# Side-chain replacements at an antibody interface with a DUF4258 protein

A lysine set among the prolines of a loop marked the site studied on this target, a DUF4258 domain-containing protein from an unclassified Methylobacterium.

Target sequence: MRITDGTHALDNLADRALERVWIERTVTEPEVAEPDPKHPERIRAYRSVPERDGRILRVVSVPTEGGVHIITAFLDRSRRRPREVAV

Starting antibody Fv: VH: EVQLVESGGGLVKPGGSLRLSCAASGFSGGVYYMHWVRQAPGKGLEWVSSIINYLNLKYYADSVKGRFTISRDNSGNSLFLQMNSLRVEDTAVYYCARQDVNKDDSESHLHFVNWGQGTLVTVSS VL: QSVLTQTPSASGTPGQRVTISCSGSRSIIEESHIYWFQQFPGAAPQLLIYRDTERHSGVPARFSGSKSDTSASLAISGLRSEDEAHYYCAALVGSGYGLVFGGGTKVTVL

Computed backbone of the complex, before any changes:
Amino acid sequence: MRITDGTHALDNLADRALERVWIERTVTEPEVAEPDPKHPERIRAYRSVPERDGRILRVVSVPTEGGVHIITAFLDRSRRRPREVAV
Amino acid sequence: EVQLVESGGGLVKPGGSLRLSCAASGFSGGVYYMHWVRQAPGKGLEWVSSIINYLNLKYYADSVKGRFTISRDNSGNSLFLQMNSLRVEDTAVYYCARQDVNKDDSESHLHFVNWGQGTLVTVSS
Amino acid sequence: QSVLTQTPSASGTPGQRVTISCSGSRSIIEESHIYWFQQFPGAAPQLLIYRDTERHSGVPARFSGSKSDTSASLAISGLRSEDEAHYYCAALVGSGYGLVFGGGTKVTVL
């Protein structure tokens, strides 16, 4: 999977307490993923971050041919998983 | 131009199974959704299931969860609905529908591009 | 309850304006986009409106959509006999529900 960022979404990750590998892992192997109903071309991907005591990382991306384009990423302060989507 | 053709409907007894197919043509790249939507005789539209081509993410209505399975073939040109443990209330015309980003739009938003003409499923003793 | 609720029927004479409502929770109406479909007897649904207000290609300008916090509306101005059909609102709902349809509104031209 090719991962791109044309909007500076991955800038200053250290200042935001984020690691690039966490974002890449979340979009390639999400634990939960769901469409953004306001922007249905965008997918919200969620994955726990063991390095941050299991806090949930949310990554919003636009799927592309062969990859994804990252829009935004952040850690969820609540440490709760989003509601799981039916398979 | 997207064209959708459903098949596989028919008469089946309660507890039986059917597999619906939807042949799609005219796919372009990018993200898209494929949907199964049903309409019982004289009733409104009811969403059944959806699949997104990204990671083949799948969603089901509560009324069919555990009994129906949505899938795509490897080419992405066919959509399927495996229907198991059928009930009388599953009797309906089943439509497939495809939702793509509209290229005539300056914003990247998904639209329903086309609907198939439907296939009738009748579940009766 | 994440159901979209439509009035079951509406009517008018040729040339009049008919408005169809679609109500639901704020989490559906405001937090997503509303689609409108037209369905003639014996036919598959056809897209009229997407993104709350945008007409699909080839849809006449007498069809218009609008939206508030908990309600969406489809208006048909200059009503014609060929507008007699069922009309459905719909929304893509993220949090595990997929796509939701309203119950439909039958428009009758008197």

All structures and binding outcomes here came from computation rather than experiment. The prefixes H: and L: denote the antibody's heavy and light chains, each numbered sequentially, and target residues carry no prefix. Each variant was built on and compared with the best design so far, called the reference.

## CDR-H2 and the light-chain loops

With H:Tyr59 to Phe, L:Gly94 to Ala and L:Tyr97 to Ala, predicted binding was comparable to that of the reference. In CDR-H2, H:Phe59 still lay against Pro35 but, lacking the hydroxyl, lost the hydrogen bond to the Ala33 backbone. The pose shifted and L:Ala94 settled against Pro37, possibly compensating. The replacements were not retained.

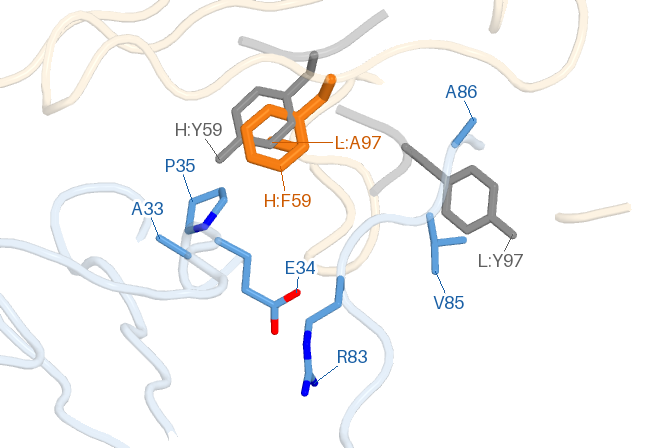
H:Tyr59 to Phe and L:Tyr97 to Ala near Ala33, Pro35 and Arg83, with old side chains gray, new ones orange and target residues blue. Only one of the repeated predictions is pictured each time, with dashes for its possible hydrogen bonds; a bond that most other predictions lack is treated as absent in the text.

Modelling placed H:Val101 to Leu, L:His33 to Ser and L:Tyr97 to Asn level with the reference, which stood. In CDR-L1, L:Ser33 preserved a hydrogen bond to the Lys38 backbone and traded packing against that lysine for a main-chain bond with Pro37. H:Leu101 engaged Glu41 more fully, while L:Asn97 lost a marginal contact with Arg83.

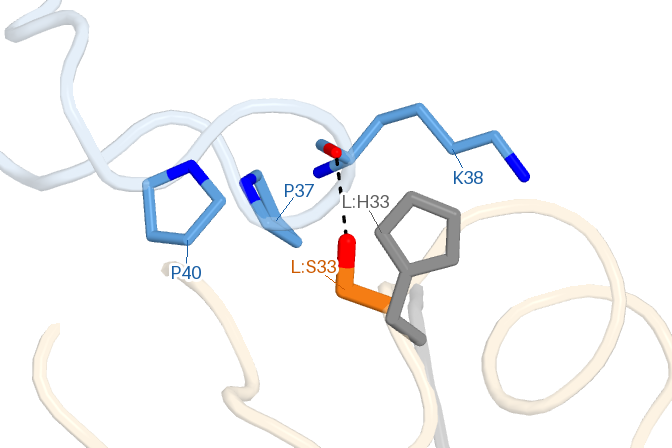
L:His33 to Ser beside Pro37, Lys38 and Pro40.

Under H:Asn102 to Ser, L:Leu92 to Trp and L:Tyr97 to Asn, the interface was predicted to strengthen, and this variant became the reference. In CDR-L3, L:Trp92 reached Pro37 as well as the leucine's partners, Pro35 and Pro40. Aromatic faces suit proline rings, and the other new residues made little contact, so tryptophan was a plausible contributor. It was not tested alone, however, and the pose also moved.

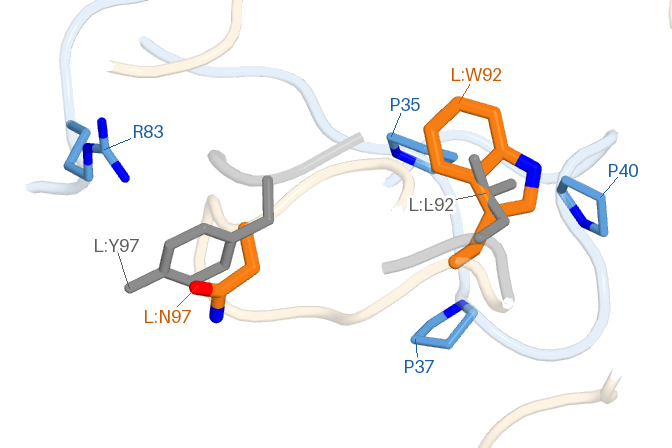
L:Leu92 to Trp and L:Tyr97 to Asn with Pro35, Pro37, Pro40 and Arg83.

With H:Leu55 to Pro, L:Glu30 to Asp and L:His33 to Phe, binding was expected to be poorer. H:Pro55 kept the leucine's contact with Pro63 but not with Val68, whereas both light-chain positions maintained their interactions with Lys38. Reduced hydrophobic contact or a constrained CDR-H2 backbone may have been responsible.

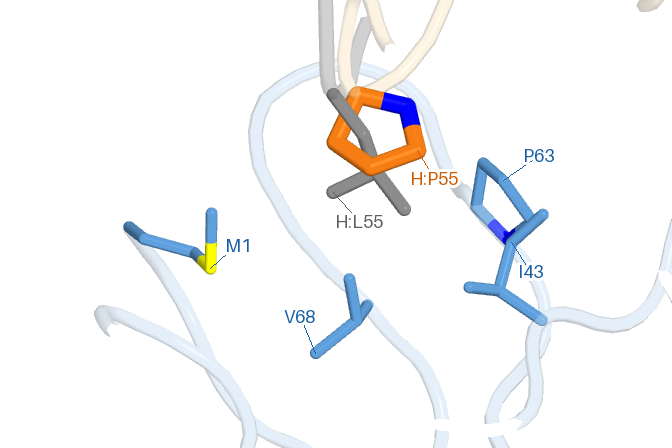
H:Leu55 to Pro near Ile43, Pro63 and Val68.

The calculations put H:Ile52 to Val, H:Leu55 to Glu and H:Tyr59 to Arg far below the reference. Previously, H:Ile52 had contacted Ile43, H:Leu55 had covered Pro63 and Val68, and H:Tyr59 had rested on Glu34 and Pro35. Charges may have suited this largely nonpolar surface poorly, but no reliable model of the complex emerged.

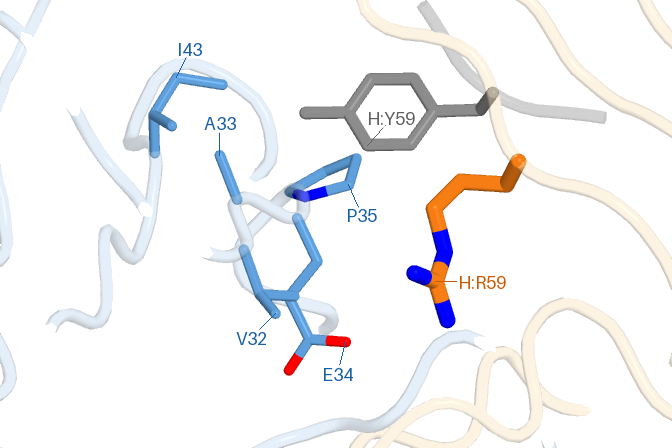
H:Tyr59 to Arg with Ala33, Glu34 and Pro35.

Under H:Gly29 to Ser, H:Ile52 to Arg and H:Val101 to Leu, the modelled interface weakened. H:Arg52 still touched Ile43 and added hydrogen bonds to the Pro40 and Glu41 backbones, while H:Leu101 stayed on Glu41 and H:Ser29 grazed Glu65. However, H:Tyr54 left Thr64 and Glu65, and H:Leu55 left Pro63. Accommodating a long, charged side chain may have cost more than its bonds returned.

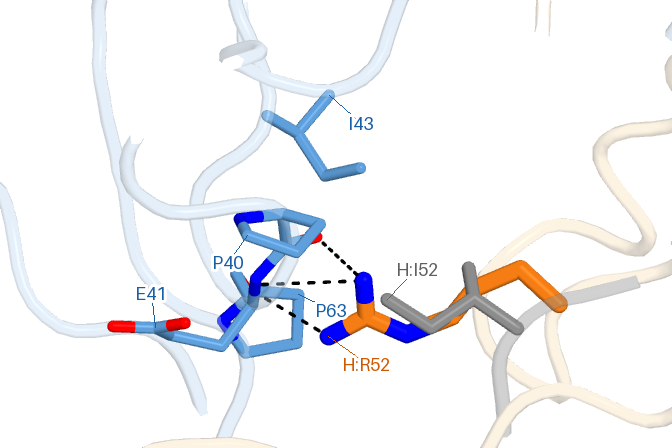
H:Ile52 to Arg among Pro40, Glu41, Ile43 and Pro63.

## CDR-L1 beside Pro37 and Lys38

With L:Ser32 to Phe alone, predicted binding was far poorer. The serine had only brushed Pro37 and Lys38, and the variant could not be placed reliably on the target. The position may have lacked room for a ring.

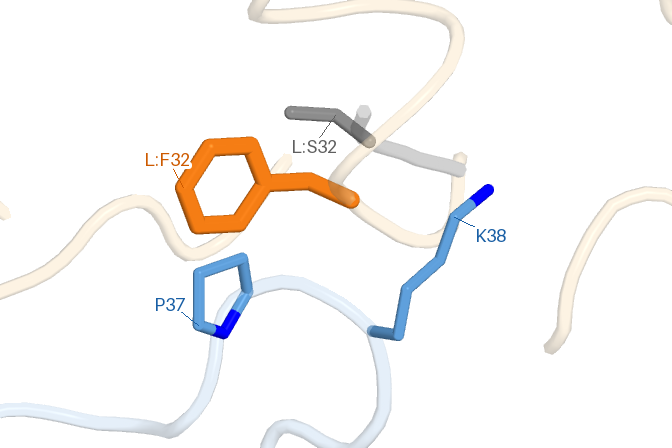
L:Ser32 to Phe with Pro37 and Lys38.

Modelling ranked L:His33 to Ser, now made alone, above the reference, and it was carried forward. Packing against Lys38 persisted and a main-chain hydrogen bond with Pro37 formed, suggesting that the smaller residue let the backbones approach. Elsewhere, H:Tyr54 regained a bond to the Val27 backbone seen in the starting design. The earlier neutral variant containing this serine had also carried H:Leu101 and lacked L:Trp92 and H:Ser102, so the benefit apparently depended on context.

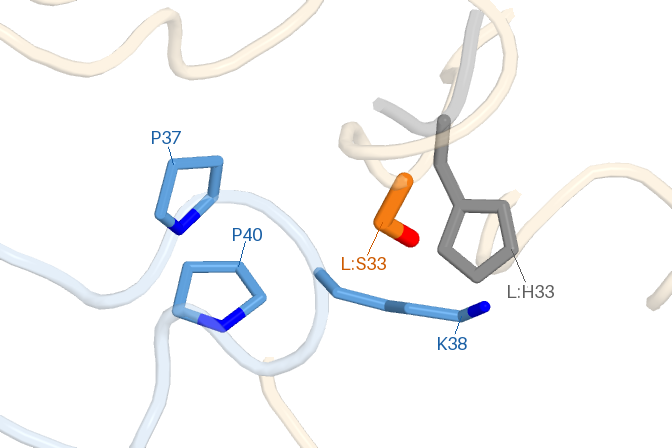
L:His33 to Ser with Pro37, Lys38 and Pro40.

## Heavy-chain loops around Pro63

Under H:Gly30 to Val, H:Tyr54 to Glu and L:Gly96 to Ser, the interface was predicted to weaken. H:Tyr54 had lain against Met1, Ile43, Pro63 and Val68 while bonding to Val27. Glutamate left that hydrophobic patch for Glu65 and the Gly66 backbone, and L:Ser96 lost the glycine's main-chain bond to Glu34. Either loss could have mattered.

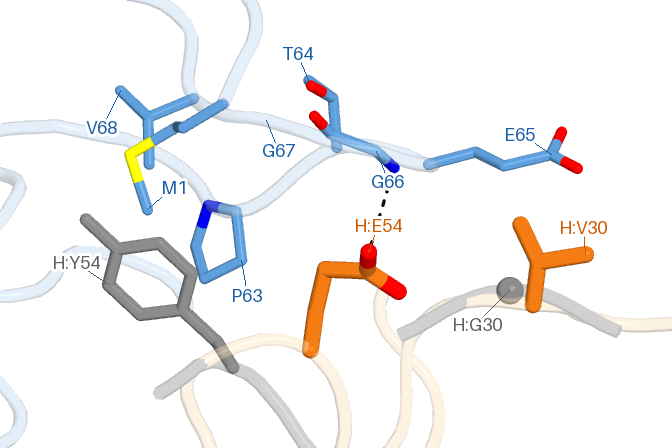
H:Tyr54 to Glu and H:Gly30 to Val near Pro63, Glu65, Gly66 and Val68.

With H:Tyr54 to Asn, H:Leu55 to Ile and L:Ser95 to Asp, expected binding was comparable, and the reference stood. H:Asn54 exchanged the tyrosine's contacts for hydrogen bonds to the Thr64 and Gly67 backbones. H:Ile55 touched Pro63 instead of Met1, Thr28 and Pro30, while L:Asp95 kept its bond to Glu34 and added bonds to Arg83. These polar contacts may have offset the lost packing.

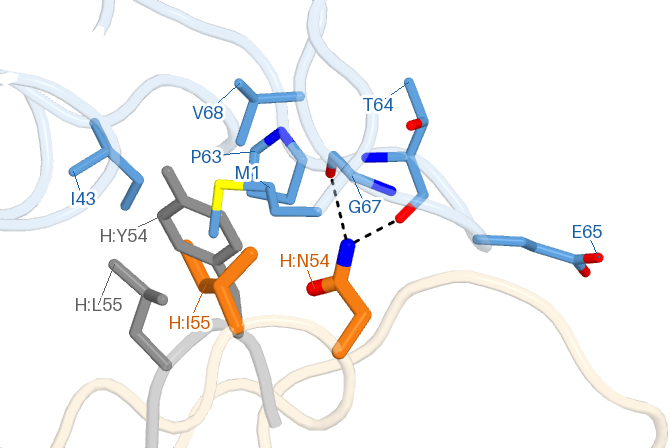
H:Tyr54 to Asn and H:Leu55 to Ile near Met1, Pro63, Thr64 and Gly67.

The calculations placed H:Val31 to Thr, H:Ser108 to Gly and H:His109 to Ser far below the reference. In CDR-H1, H:Thr31 stayed on Pro63 and bonded to its backbone but lost Thr64, and H:Tyr54 lost its Val27 bond. Both CDR-H3 positions only skimmed Glu41 before and after. The contacts did not explain so large a decline.

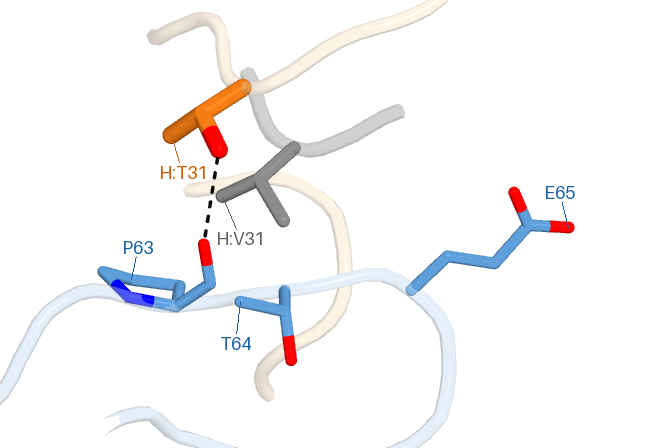
H:Val31 to Thr beside Pro63, Thr64 and Glu65.

Under H:Val31 to Ile, H:Tyr33 to Leu and H:His109 to Pro, the computed interface became much weaker. H:Leu33 still met Pro35 but could not reproduce the tyrosine's hydrogen bond to the Pro40 backbone. The pose shifted, separating H:Ile31 from Thr64, H:Tyr59 from Pro35 and H:Leu110 from Pro40. The missing bond or a proline-induced distortion of CDR-H3 could have contributed.

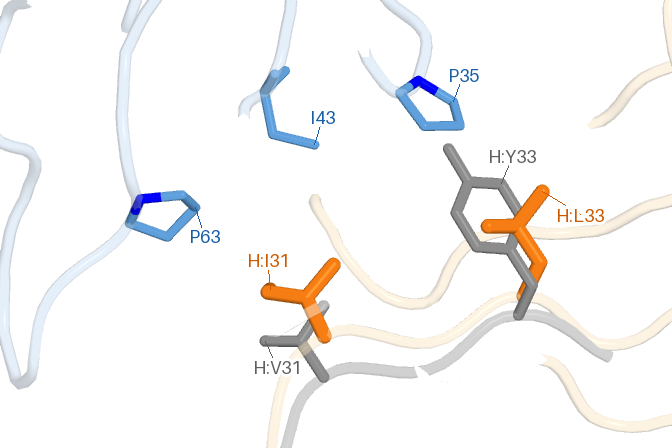
H:Val31 to Ile and H:Tyr33 to Leu near Pro35, Ile43 and Pro63, with the old binder superimposed on the new pose.

## The CDR-L1 edge and CDR-H3

With L:Ser32 to Arg alone, binding was predicted to be far poorer. Arginine pressed against Pro37, which serine had scarcely reached, but elsewhere a salt bridge between H:Asp62 and Arg83 disappeared. Together with the phenylalanine result, this suggested that bulk here disturbed how the antibody sat.

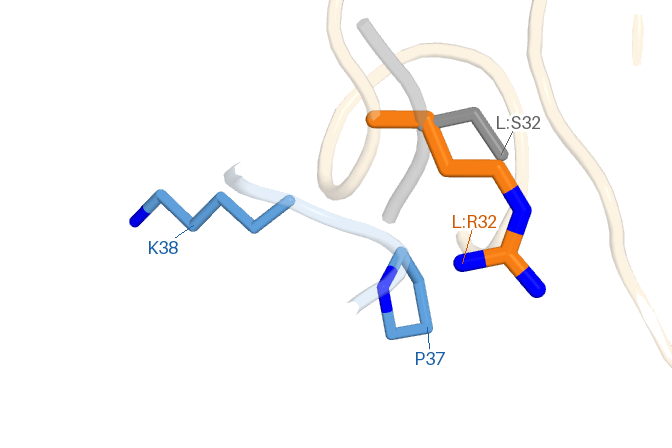
L:Ser32 to Arg beside Pro37 and Lys38.

Modelling put H:Val31 to Ile, H:Lys103 to Tyr and H:Asp104 to Ser above the reference, and all were retained. Whereas the lysine had made no lasting contact, H:Tyr103 lay against Val62 and Thr64 and hydrogen-bonded to the Pro63 backbone. H:Ile31 kept the valine's partners, H:Ser104 remained unengaged, and H:Ser108 gained a bond to Glu41. The tyrosine offered the simplest explanation, although its effect was not isolated.

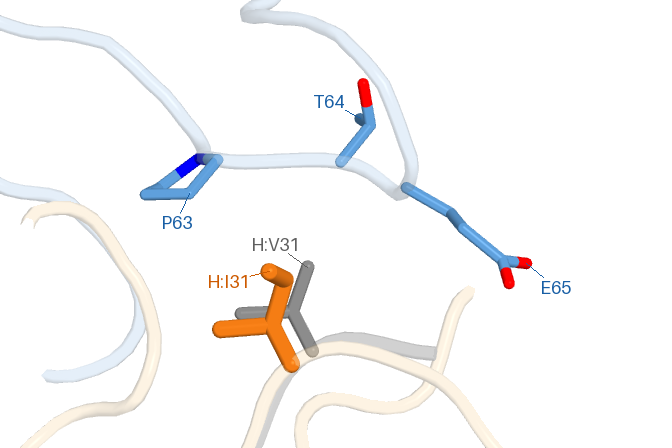
H:Val31 to Ile beside Pro63, Thr64 and Glu65.

Under H:Tyr103 to Pro, the predicted interface weakened. The position lost its contacts with Val62, Pro63 and Thr64, and H:Ser108 released Glu41. This supported a role for the tyrosine, though proline may also have reshaped the loop.

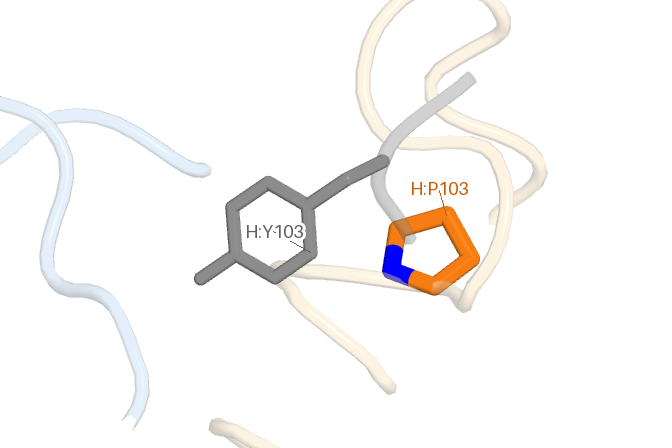
H:Tyr103 to Pro, with the old binder superimposed on the new pose and no target residue near enough to draw.

## The whole interface

The best design combined H:Val31 to Ile, H:Asn102 to Ser, H:Lys103 to Tyr, H:Asp104 to Ser, L:His33 to Ser, L:Leu92 to Trp and L:Tyr97 to Asn. Its predicted binding was far better than that of the starting design, and its interface was modelled with moderate confidence.

Final sequences: VH: EVQLVESGGGLVKPGGSLRLSCAASGFSGGIYYMHWVRQAPGKGLEWVSSIINYLNLKYYADSVKGRFTISRDNSGNSLFLQMNSLRVEDTAVYYCARQDVSYSDSESHLHFVNWGQGTLVTVSS VL: QSVLTQTPSASGTPGQRVTISCSGSRSIIEESSIYWFQQFPGAAPQLLIYRDTERHSGVPARFSGSKSDTSASLAISGLRSEDEAHYYCAAWVGSGNGLVFGGGTKVTVL

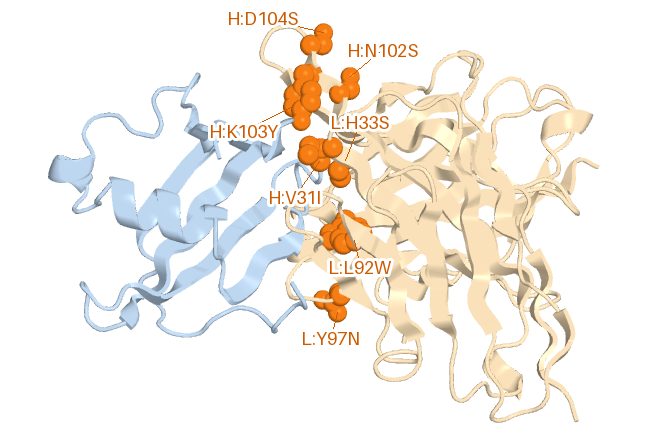
The final complex, with the target pale blue, the binder pale orange and side chains that differ from the start as orange spheres.

Overall, the predictions favored aromatic side chains against the target's prolines, supported by hydrogen bonds to its backbone. H:Tyr33 and L:Trp92 covered Pro35 and Pro40, with H:Tyr59 alongside on Pro35, while H:Tyr103 and the aliphatic H:Ile31 engaged Pro63 and Thr64. H:Tyr54 occupied the patch around Ile43 and Val68, although asparagine was tolerated in one combination. H:Val101, H:Ser108 and H:Leu110 met Glu41, and near Pro37 and Lys38 the small L:Ser32 and L:Ser33 were preferred.

The predictions most clearly disfavored bulk in place of L:Ser32 and proline in place of H:Tyr103. On the weaker evidence of combined replacements, they also argued against losing H:Tyr33, putting proline in place of H:Leu55 or H:His109, and introducing charge at H:Ile52, H:Tyr54 or H:Leu55.